Edits to a minibinder against an archaeal coiled-coil domain

A leucine on a helix near the target's N-terminus lay at the heart of the site, offering a greasy surface to the binder. The target was the CdvA-like coiled-coil domain-containing protein from a Sulfolobales archaeon, and the binder had 69 residues in three helices. All structures and binding effects described here were predicted, and none was measured.

Target sequence: MPRELTPLEQLQLMIPGYRGYKVKDLVWQDDMLVRRYMIDRLENANSNFSKMMSEIARRNPFDERLRALDDLTSRIRELISGINSAQSGGVDVYARWKIHAEQLEQIYEYDLKLVGLASQVERASIERNLDAANQALEELRRLWQDRAKLFYPPELAQ

Starting binder: SKEEESDKAKIDAIAEVFRKAGVDGVAWAAAYFEGNKEELRSKSLDEVREFVSDRIEELKKEIEKKESQ

In silico complex, binder last:
């Protein structure tokens, strides 16, 4: 059987240029690549949901989905803004603390989950599936908030 | 639309290649297609399968080469 792709290989497949935080001087570039990928997926999703809102409003401005779509697009925009403006402090600490191979694998799995959730939000927008979008977005928002913890060793977080 | 149906067929082809490599789910294939849309829209289904398979093999070779050093 051909072997399966590792989490690192899956990230490299989806994000050209991603090195896996293995090059000290380029760690911030890998962080930026992950952020850019997520933002691109979310911007596409917002574009799709905005088009859906316009179509629905033209047919029936009292359609109950309009409030749900307005809330959804607002939350997507908030997350985009948060990802865009987040400080690289956790990544800067990571660069100073020299992360072991085991920790890198955990970071890869976490980033892969983030990238996958952003892709799921975009897919849901293409399929016009608000429930799937809401579920993926809420999980994505939650995991994004906790991402910095991966770059700060537990022993030193005290 | 006709373009959407063509895109879907290519996404399904990518998903088949991904599945063999342990990348599960149409969402991943769709995301890959969106990130490579301009190149992949110009290709036939067989060319899409080959393009993706070649990329996956490149990634495997890079990792195996590094591990053997």
């Amino acid at each position: 059987m051909p072997r399966e792709l590792t989490p690192l290989e899956q990230l490299q497949l989806m994000i050209p240029g991603y090195r896996g935080y293995k090059v000290k001087d380029l760690v911030w570039q890998d962080d930026m690549l992950v952020r850019r990928y997520m933002i691109d997926r979310l911007e596409n999703a917002n574009s799709n949901f905005s088009k859906m809102m316009s179509e629905i409003a033209r047919r029936n401005p009292f359609d109950e989905r309009l409030r749900a779509l307005d809330d959804l697009t607002s939350r997507i925009r908030e997350l985009i803004s948060g990802i865009n403006s987040a400080q690289s402090g956790g990544v800067d600490v990571y660069a100073r603390w020299k992360i072991h191979a085991e920790q890198l694998e955990q970071i890869y799995e976490y980033d892969l989950k983030l990238v996958g959730l952003a892709s799921q939000v975009e897919r849901a927008s293409i399929e016009r599936n608000l429930d799937a979008a809401n579920q993926a977005l809420e999980e994505l928002r939650r995991l994004w908030q906790d991402r910095a913890k991966l770059f700060y060793p537990p022993e030193l977080a005290q | 639309s006709k373009e959407e149906e063509s895109d879907k067929a290519k996404i399904d082809a990518i998903a088949e290649v991904f599945r063999k490599a342990g990348v599960d789910g149409v969402a991943w294939a769709a995301a890959y297609f969106e990130g490579n849309k301009e190149e992949l829209r110009s290709k036939s289904l067989d060319e899409v399968r080959e393009f993706v398979s070649d990329r996956i093999e490149e990634l495997k070779k890079e990792i195996e080469k590094k591990e053997s050093q």

That leucine was the target's Leu13, and the binder's Phe18, Tyr32, Ile56 and Leu59 gathered around it. On one side, the binder met the target's N-terminal loop at Arg3 and Leu5. On the other, its second helix reached the target helix running from Leu112 to Arg123. Each mutant was made from the best design so far and compared with it.

The first mutant changed phenylalanine 18 to methionine, in the first helix, and scored below the starting design. The ring had rested on the target's Leu13, whereas the mutant could not be placed reliably on the target. A flexible chain may have been a poorer partner for that leucine than a broad, rigid ring.

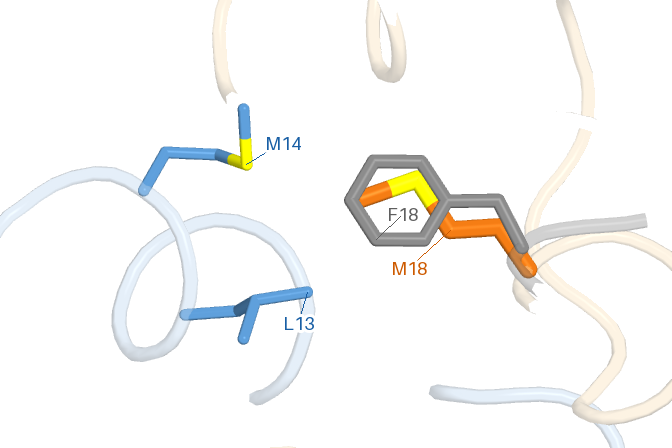
Phenylalanine 18 to methionine near the target's Leu13 and Met14, with the old side chain in gray, the new one in orange and target residues in blue. Here and below, any dashes link polar atoms that lie close in one sampled model; some don't hold up in repeat predictions, and the text doesn't count them.

Leucine 59 to phenylalanine, in the third helix, was computed to be unfavorable. The leucine had lain against the target's Gln12 and Leu13, and the mutant's position was uncertain. Both side chains are hydrophobic, so size or shape was the likelier problem.

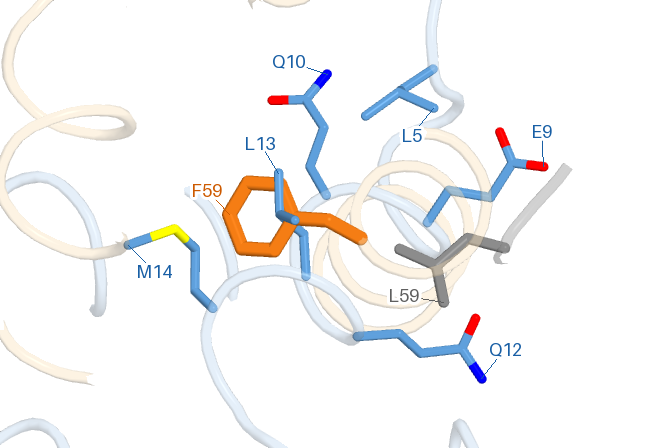
Leucine 59 to phenylalanine, overlaid on the earlier pose, near the target's Gln12 and Leu13.

Isoleucine 56 to glycine, also in the third helix, was inferior by the score. The isoleucine had bridged the target's Leu5 and Leu13, and no dependable binding mode emerged without it. Glycine probably left a hollow between the leucines, and it also tends to loosen helices.

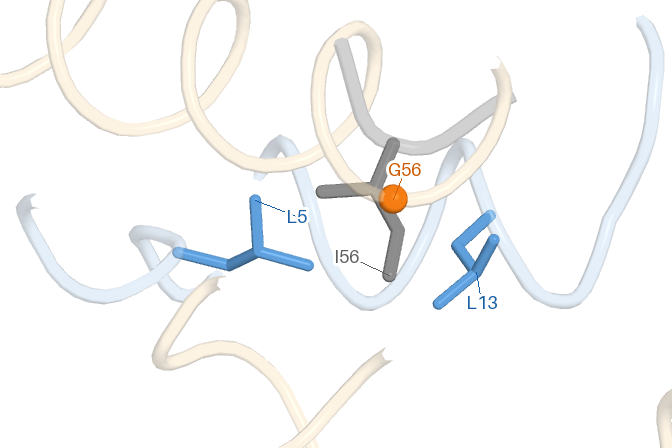
Isoleucine 56 to glycine, overlaid on the earlier pose, with the target's Leu5 and Leu13.

One mutant combined phenylalanine 18 to leucine, valine 26 to alanine, lysine 60 to leucine and lysine 66 to histidine, and it scored below the starting design. The binder's Phe18 had touched the target's Leu13, and its Val26 the target's Arg123. Lys60 had lain along the target's Arg3 and Leu5, hydrogen bonding to the Arg3 backbone, while Lys66 had no lasting contact. The new arrangement was unresolved, and no single edit could be blamed.

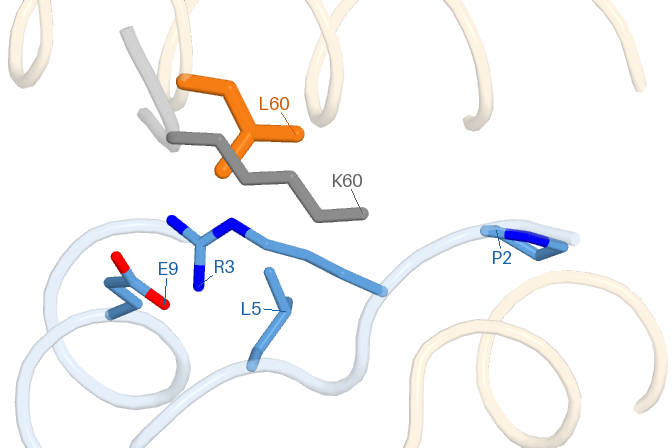
Lysine 60 to leucine near the target's Arg3 and Leu5.

Glycine 22 to lysine, in the loop after the first helix, was computed to be unfavorable. The glycine had only grazed the target's Glu4 and Gln10, and the mutant had no well-defined placement. Glycine permits turns that other residues resist, so the cost may have come from the loop's shape.

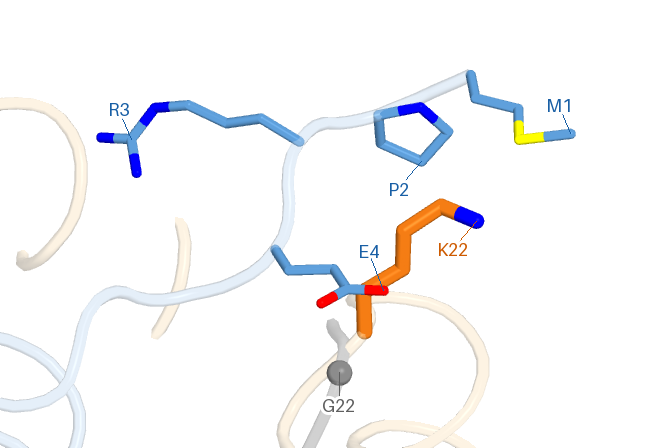
Glycine 22 to lysine, overlaid on the earlier pose, near the target's Arg3 and Glu4.

Glutamate 50 to lysine, in the third helix, scored level with the starting design, which was retained. The glutamate had made no persistent target contact, consistent with its charge mattering little. This mutant's placement was also uncertain, so such uncertainty did not by itself imply a lower score.

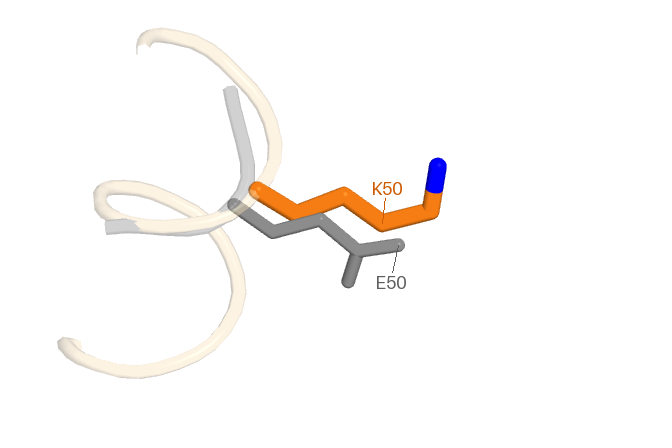
Glutamate 50 to lysine, with no target residue close enough to be drawn.

Isoleucine 63 to tyrosine, late in the third helix, scored above the starting design and was carried forward. The isoleucine had leaned on the target's Glu9, and the tyrosine reached Thr6 as well. A long ring with a polar tip plausibly suited this partly polar edge, covering more surface while remaining comfortable near water.

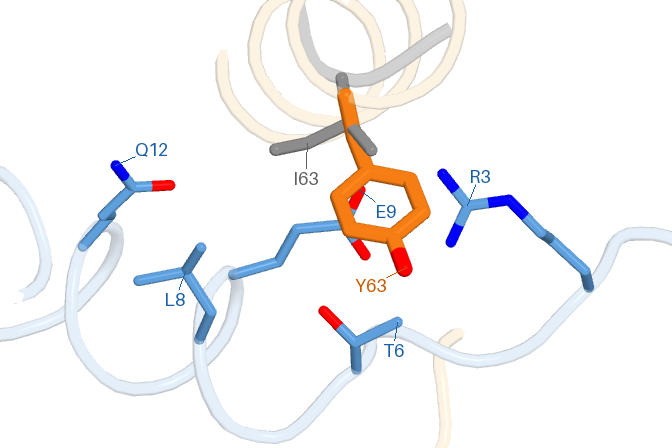
Isoleucine 63 to tyrosine beside the target's Thr6, Leu8 and Glu9.

Glycine 22 to asparagine, isoleucine 56 to tyrosine, leucine 59 to asparagine and tyrosine 63 to aspartate were together far inferior by the score. Gly22 had skimmed the target, while the other residues had covered its Leu5, Thr6, Glu9, Gln12 and Leu13. No trustworthy complex was obtained. Polar groups near the target's leucines and an acid near its Glu9 were possible causes, but their effects could not be separated.

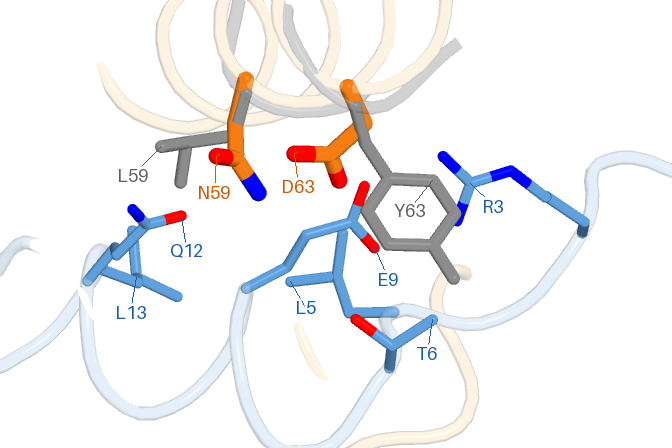
Leucine 59 to asparagine and tyrosine 63 to aspartate, overlaid on the earlier pose, near the target's Glu9, Gln12 and Leu13.

Tryptophan 28 to methionine, in the second helix, scored far above the best design so far and replaced it. The tryptophan had touched the target's Met14, Leu112, Val115 and Gly116, of which methionine kept only Met14 and Val115. However, the binder's Ala27 now settled against the target's Ser119 and Gln120, and its Gly22 backbone hydrogen bonded to the target's Gln10. The bulky ring may have propped the helices apart, with the slimmer, pliable methionine letting its neighbors seat.

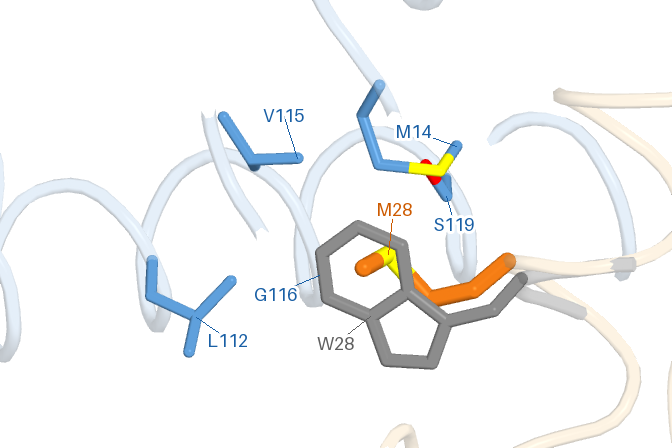
Tryptophan 28 to methionine among the target's Met14, Leu112, Val115, Gly116 and Ser119.

Leucine 59 to phenylalanine, repeated on this new background, was computed to be strongly unfavorable. The ring touched the target's Gln12 and Leu13 just as leucine had, so the contacts did not explain the drop. The two results together suggested a space better shaped for leucine.

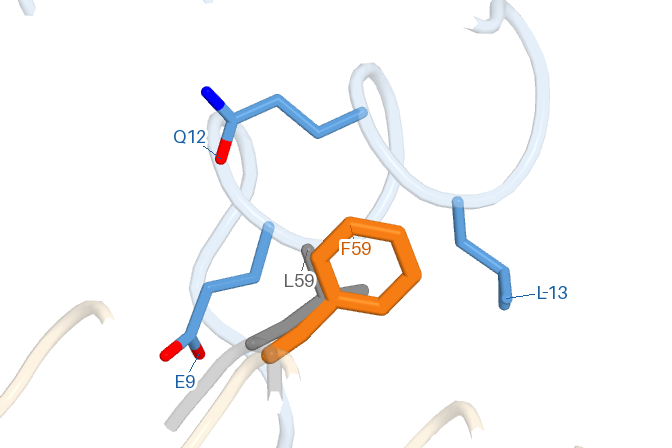
Leucine 59 to phenylalanine beside the target's Glu9, Gln12 and Leu13.

A mutant carrying alanine 21 to arginine, alanine 31 to phenylalanine, arginine 55 to lysine and isoleucine 56 to leucine scored far below the best design so far. Ala21 had touched the target's Leu5 and shared a backbone hydrogen bond with it, and Ile56 had spanned Leu5 and Leu13. Arg55 had brushed the target's Gln12 and Leu13, and Ala31 its Met14, Tyr37, Arg41, Ser119 and Glu122. The new complex could not be modelled with confidence. A ring at position 31 might have crowded those neighbors, though this was not tested alone.

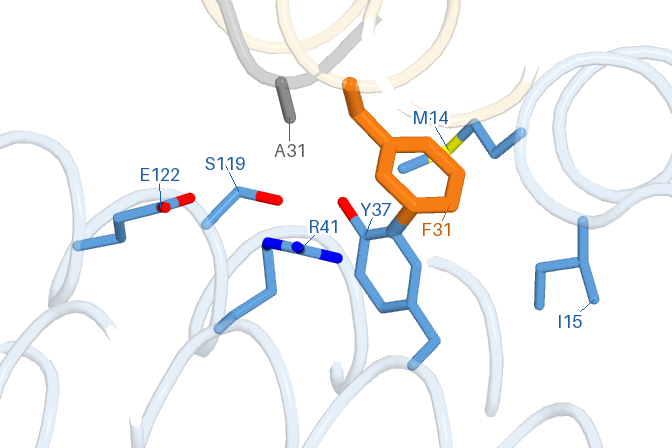
Alanine 31 to phenylalanine near the target's Met14, Tyr37, Arg41, Ser119 and Glu122.

The combination of alanine 21 to phenylalanine, alanine 30 to glutamine, glutamate 34 to tryptophan and lysine 60 to methionine was superior by the score, and all were kept. Phe21, in the first helix, retained the backbone bond to the target's Leu5 but packed against Pro2 instead, as aromatic rings often do with proline. Gln30, in the second helix, added a hydrogen bond to the target's Arg123, which alanine had merely touched. Neither residue at position 34 held a lasting contact. Met60 still lay along the target's Arg3 and Leu5, giving up lysine's hydrogen bond but also removing a positive charge beside an arginine.

Elsewhere, the binder's Val23 and Val26 met the target's Leu5 and Arg123, respectively. Its Met28 moved from the target's Val115 to Gly116, and its Gly22 lost the bond to Gln10. The credit belonged to the edits as a group.

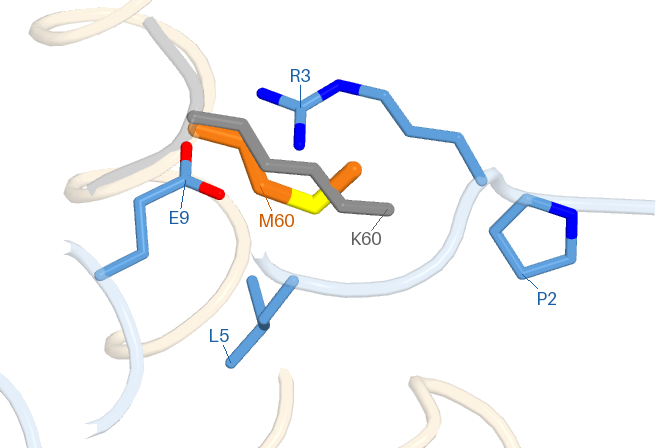
Lysine 60 to methionine beside the target's Pro2, Arg3 and Leu5.

Methionine 60 to glutamine was computed to be about neutral, and methionine stayed. Glutamine kept the packing on the target's Arg3 and Leu5 and restored the hydrogen bond to the Arg3 backbone. That bond may only have repaid the cost of pulling an amide out of water.

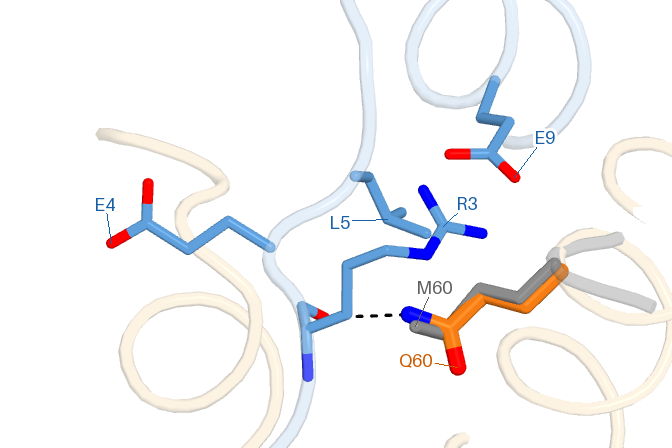
Methionine 60 to glutamine near the target's Arg3 and Leu5.

Glutamate 64 to glutamine, in the third helix, scored below the best design so far. The glutamate had formed a salt bridge with the target's Arg3, while glutamine held no stable contact. As the two are similar in size, the negative charge was probably what mattered.

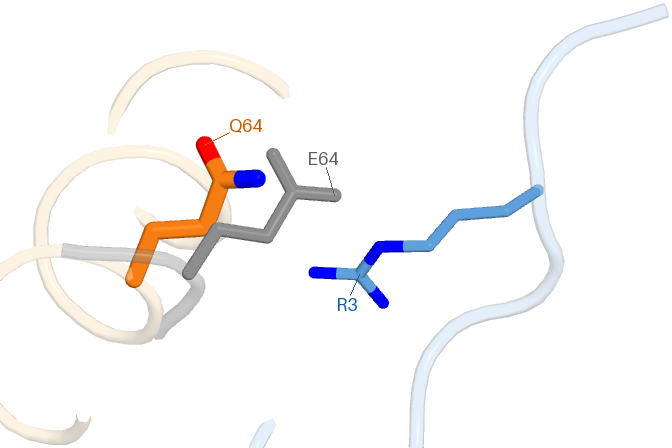
Glutamate 64 to glutamine with the target's Arg3.

Reverting tyrosine 63 to isoleucine was inferior by the score. The tyrosine had by now covered the target's Thr6, Leu8 and Glu9, and isoleucine reached only Glu9. New contacts from the binder's Phe21 to the target's Leu5, and from Met28 to Leu112, apparently did not compensate. The ring was thus preferred in both backgrounds.

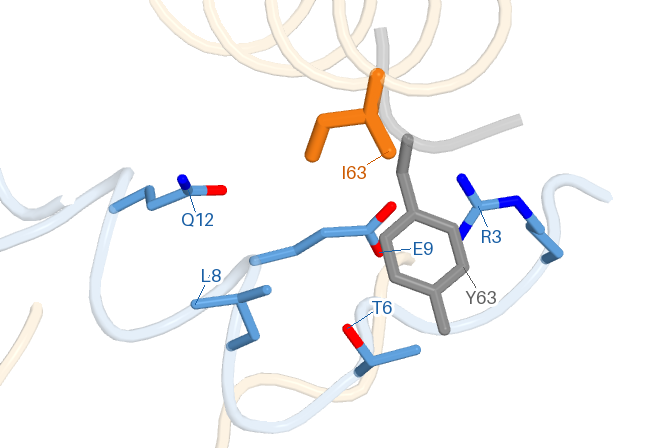
Tyrosine 63 to isoleucine beside the target's Thr6, Leu8 and Glu9.

Isoleucine 56 to tryptophan was computed to be highly unfavorable. Isoleucine had fitted against the target's Leu5 and Leu13, while the mutant found no convincing placement. Since glycine had also scored lower, this space seemed to need filling without overfilling.

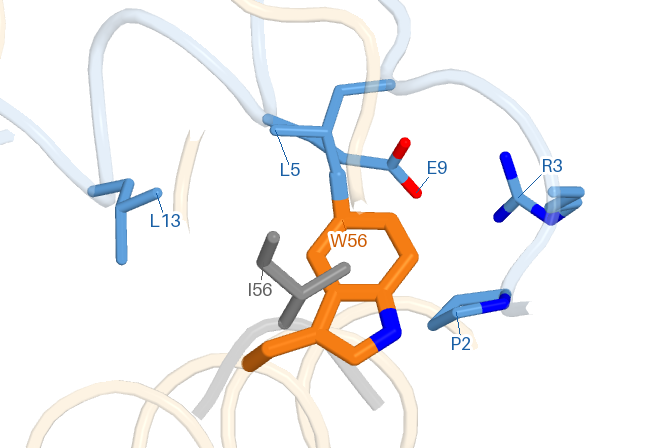
Isoleucine 56 to tryptophan near the target's Leu5 and Leu13.

The best design overall carried Phe21, Met28, Gln30, Trp34, Met60 and Tyr63. It scored far above the start, and its interface was predicted with confidence.

Final binder: SKEEESDKAKIDAIAEVFRKFGVDGVAMAQAYFWGNKEELRSKSLDEVREFVSDRIEELMKEYEKKESQ

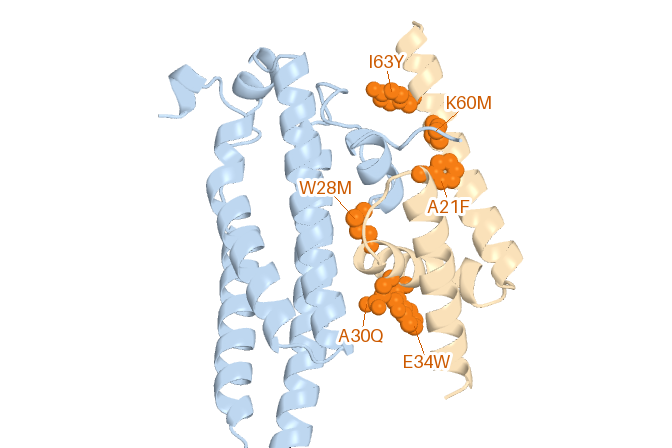
The final complex, with the target in pale blue, the binder in pale orange and side chains that differ from the start as orange spheres.

The predictions favored a closely fitted hydrophobic center over the target's Leu5, Leu13 and Met14, with a phenylalanine ring at binder position 18 and medium branched side chains at 56 and 59. The binder's Val23 and Tyr32 added to that cover but were never varied. Toward the target's Gly116, a slim methionine was preferred at position 28. At the edge, the predictions favored tyrosine at 63 over the target's Thr6, Leu8 and Glu9, and an acid at 64 for its Arg3. Methionine and glutamine served about equally at 60. The binder's Phe21 on the target's Pro2 and Gln30 on its Arg123 were supported only as part of a group.

The predictions argued against large rings at binder positions 28, 56 and 59, glycine at 56, methionine at 18, lysine in place of Gly22, and loss of the charge at 64.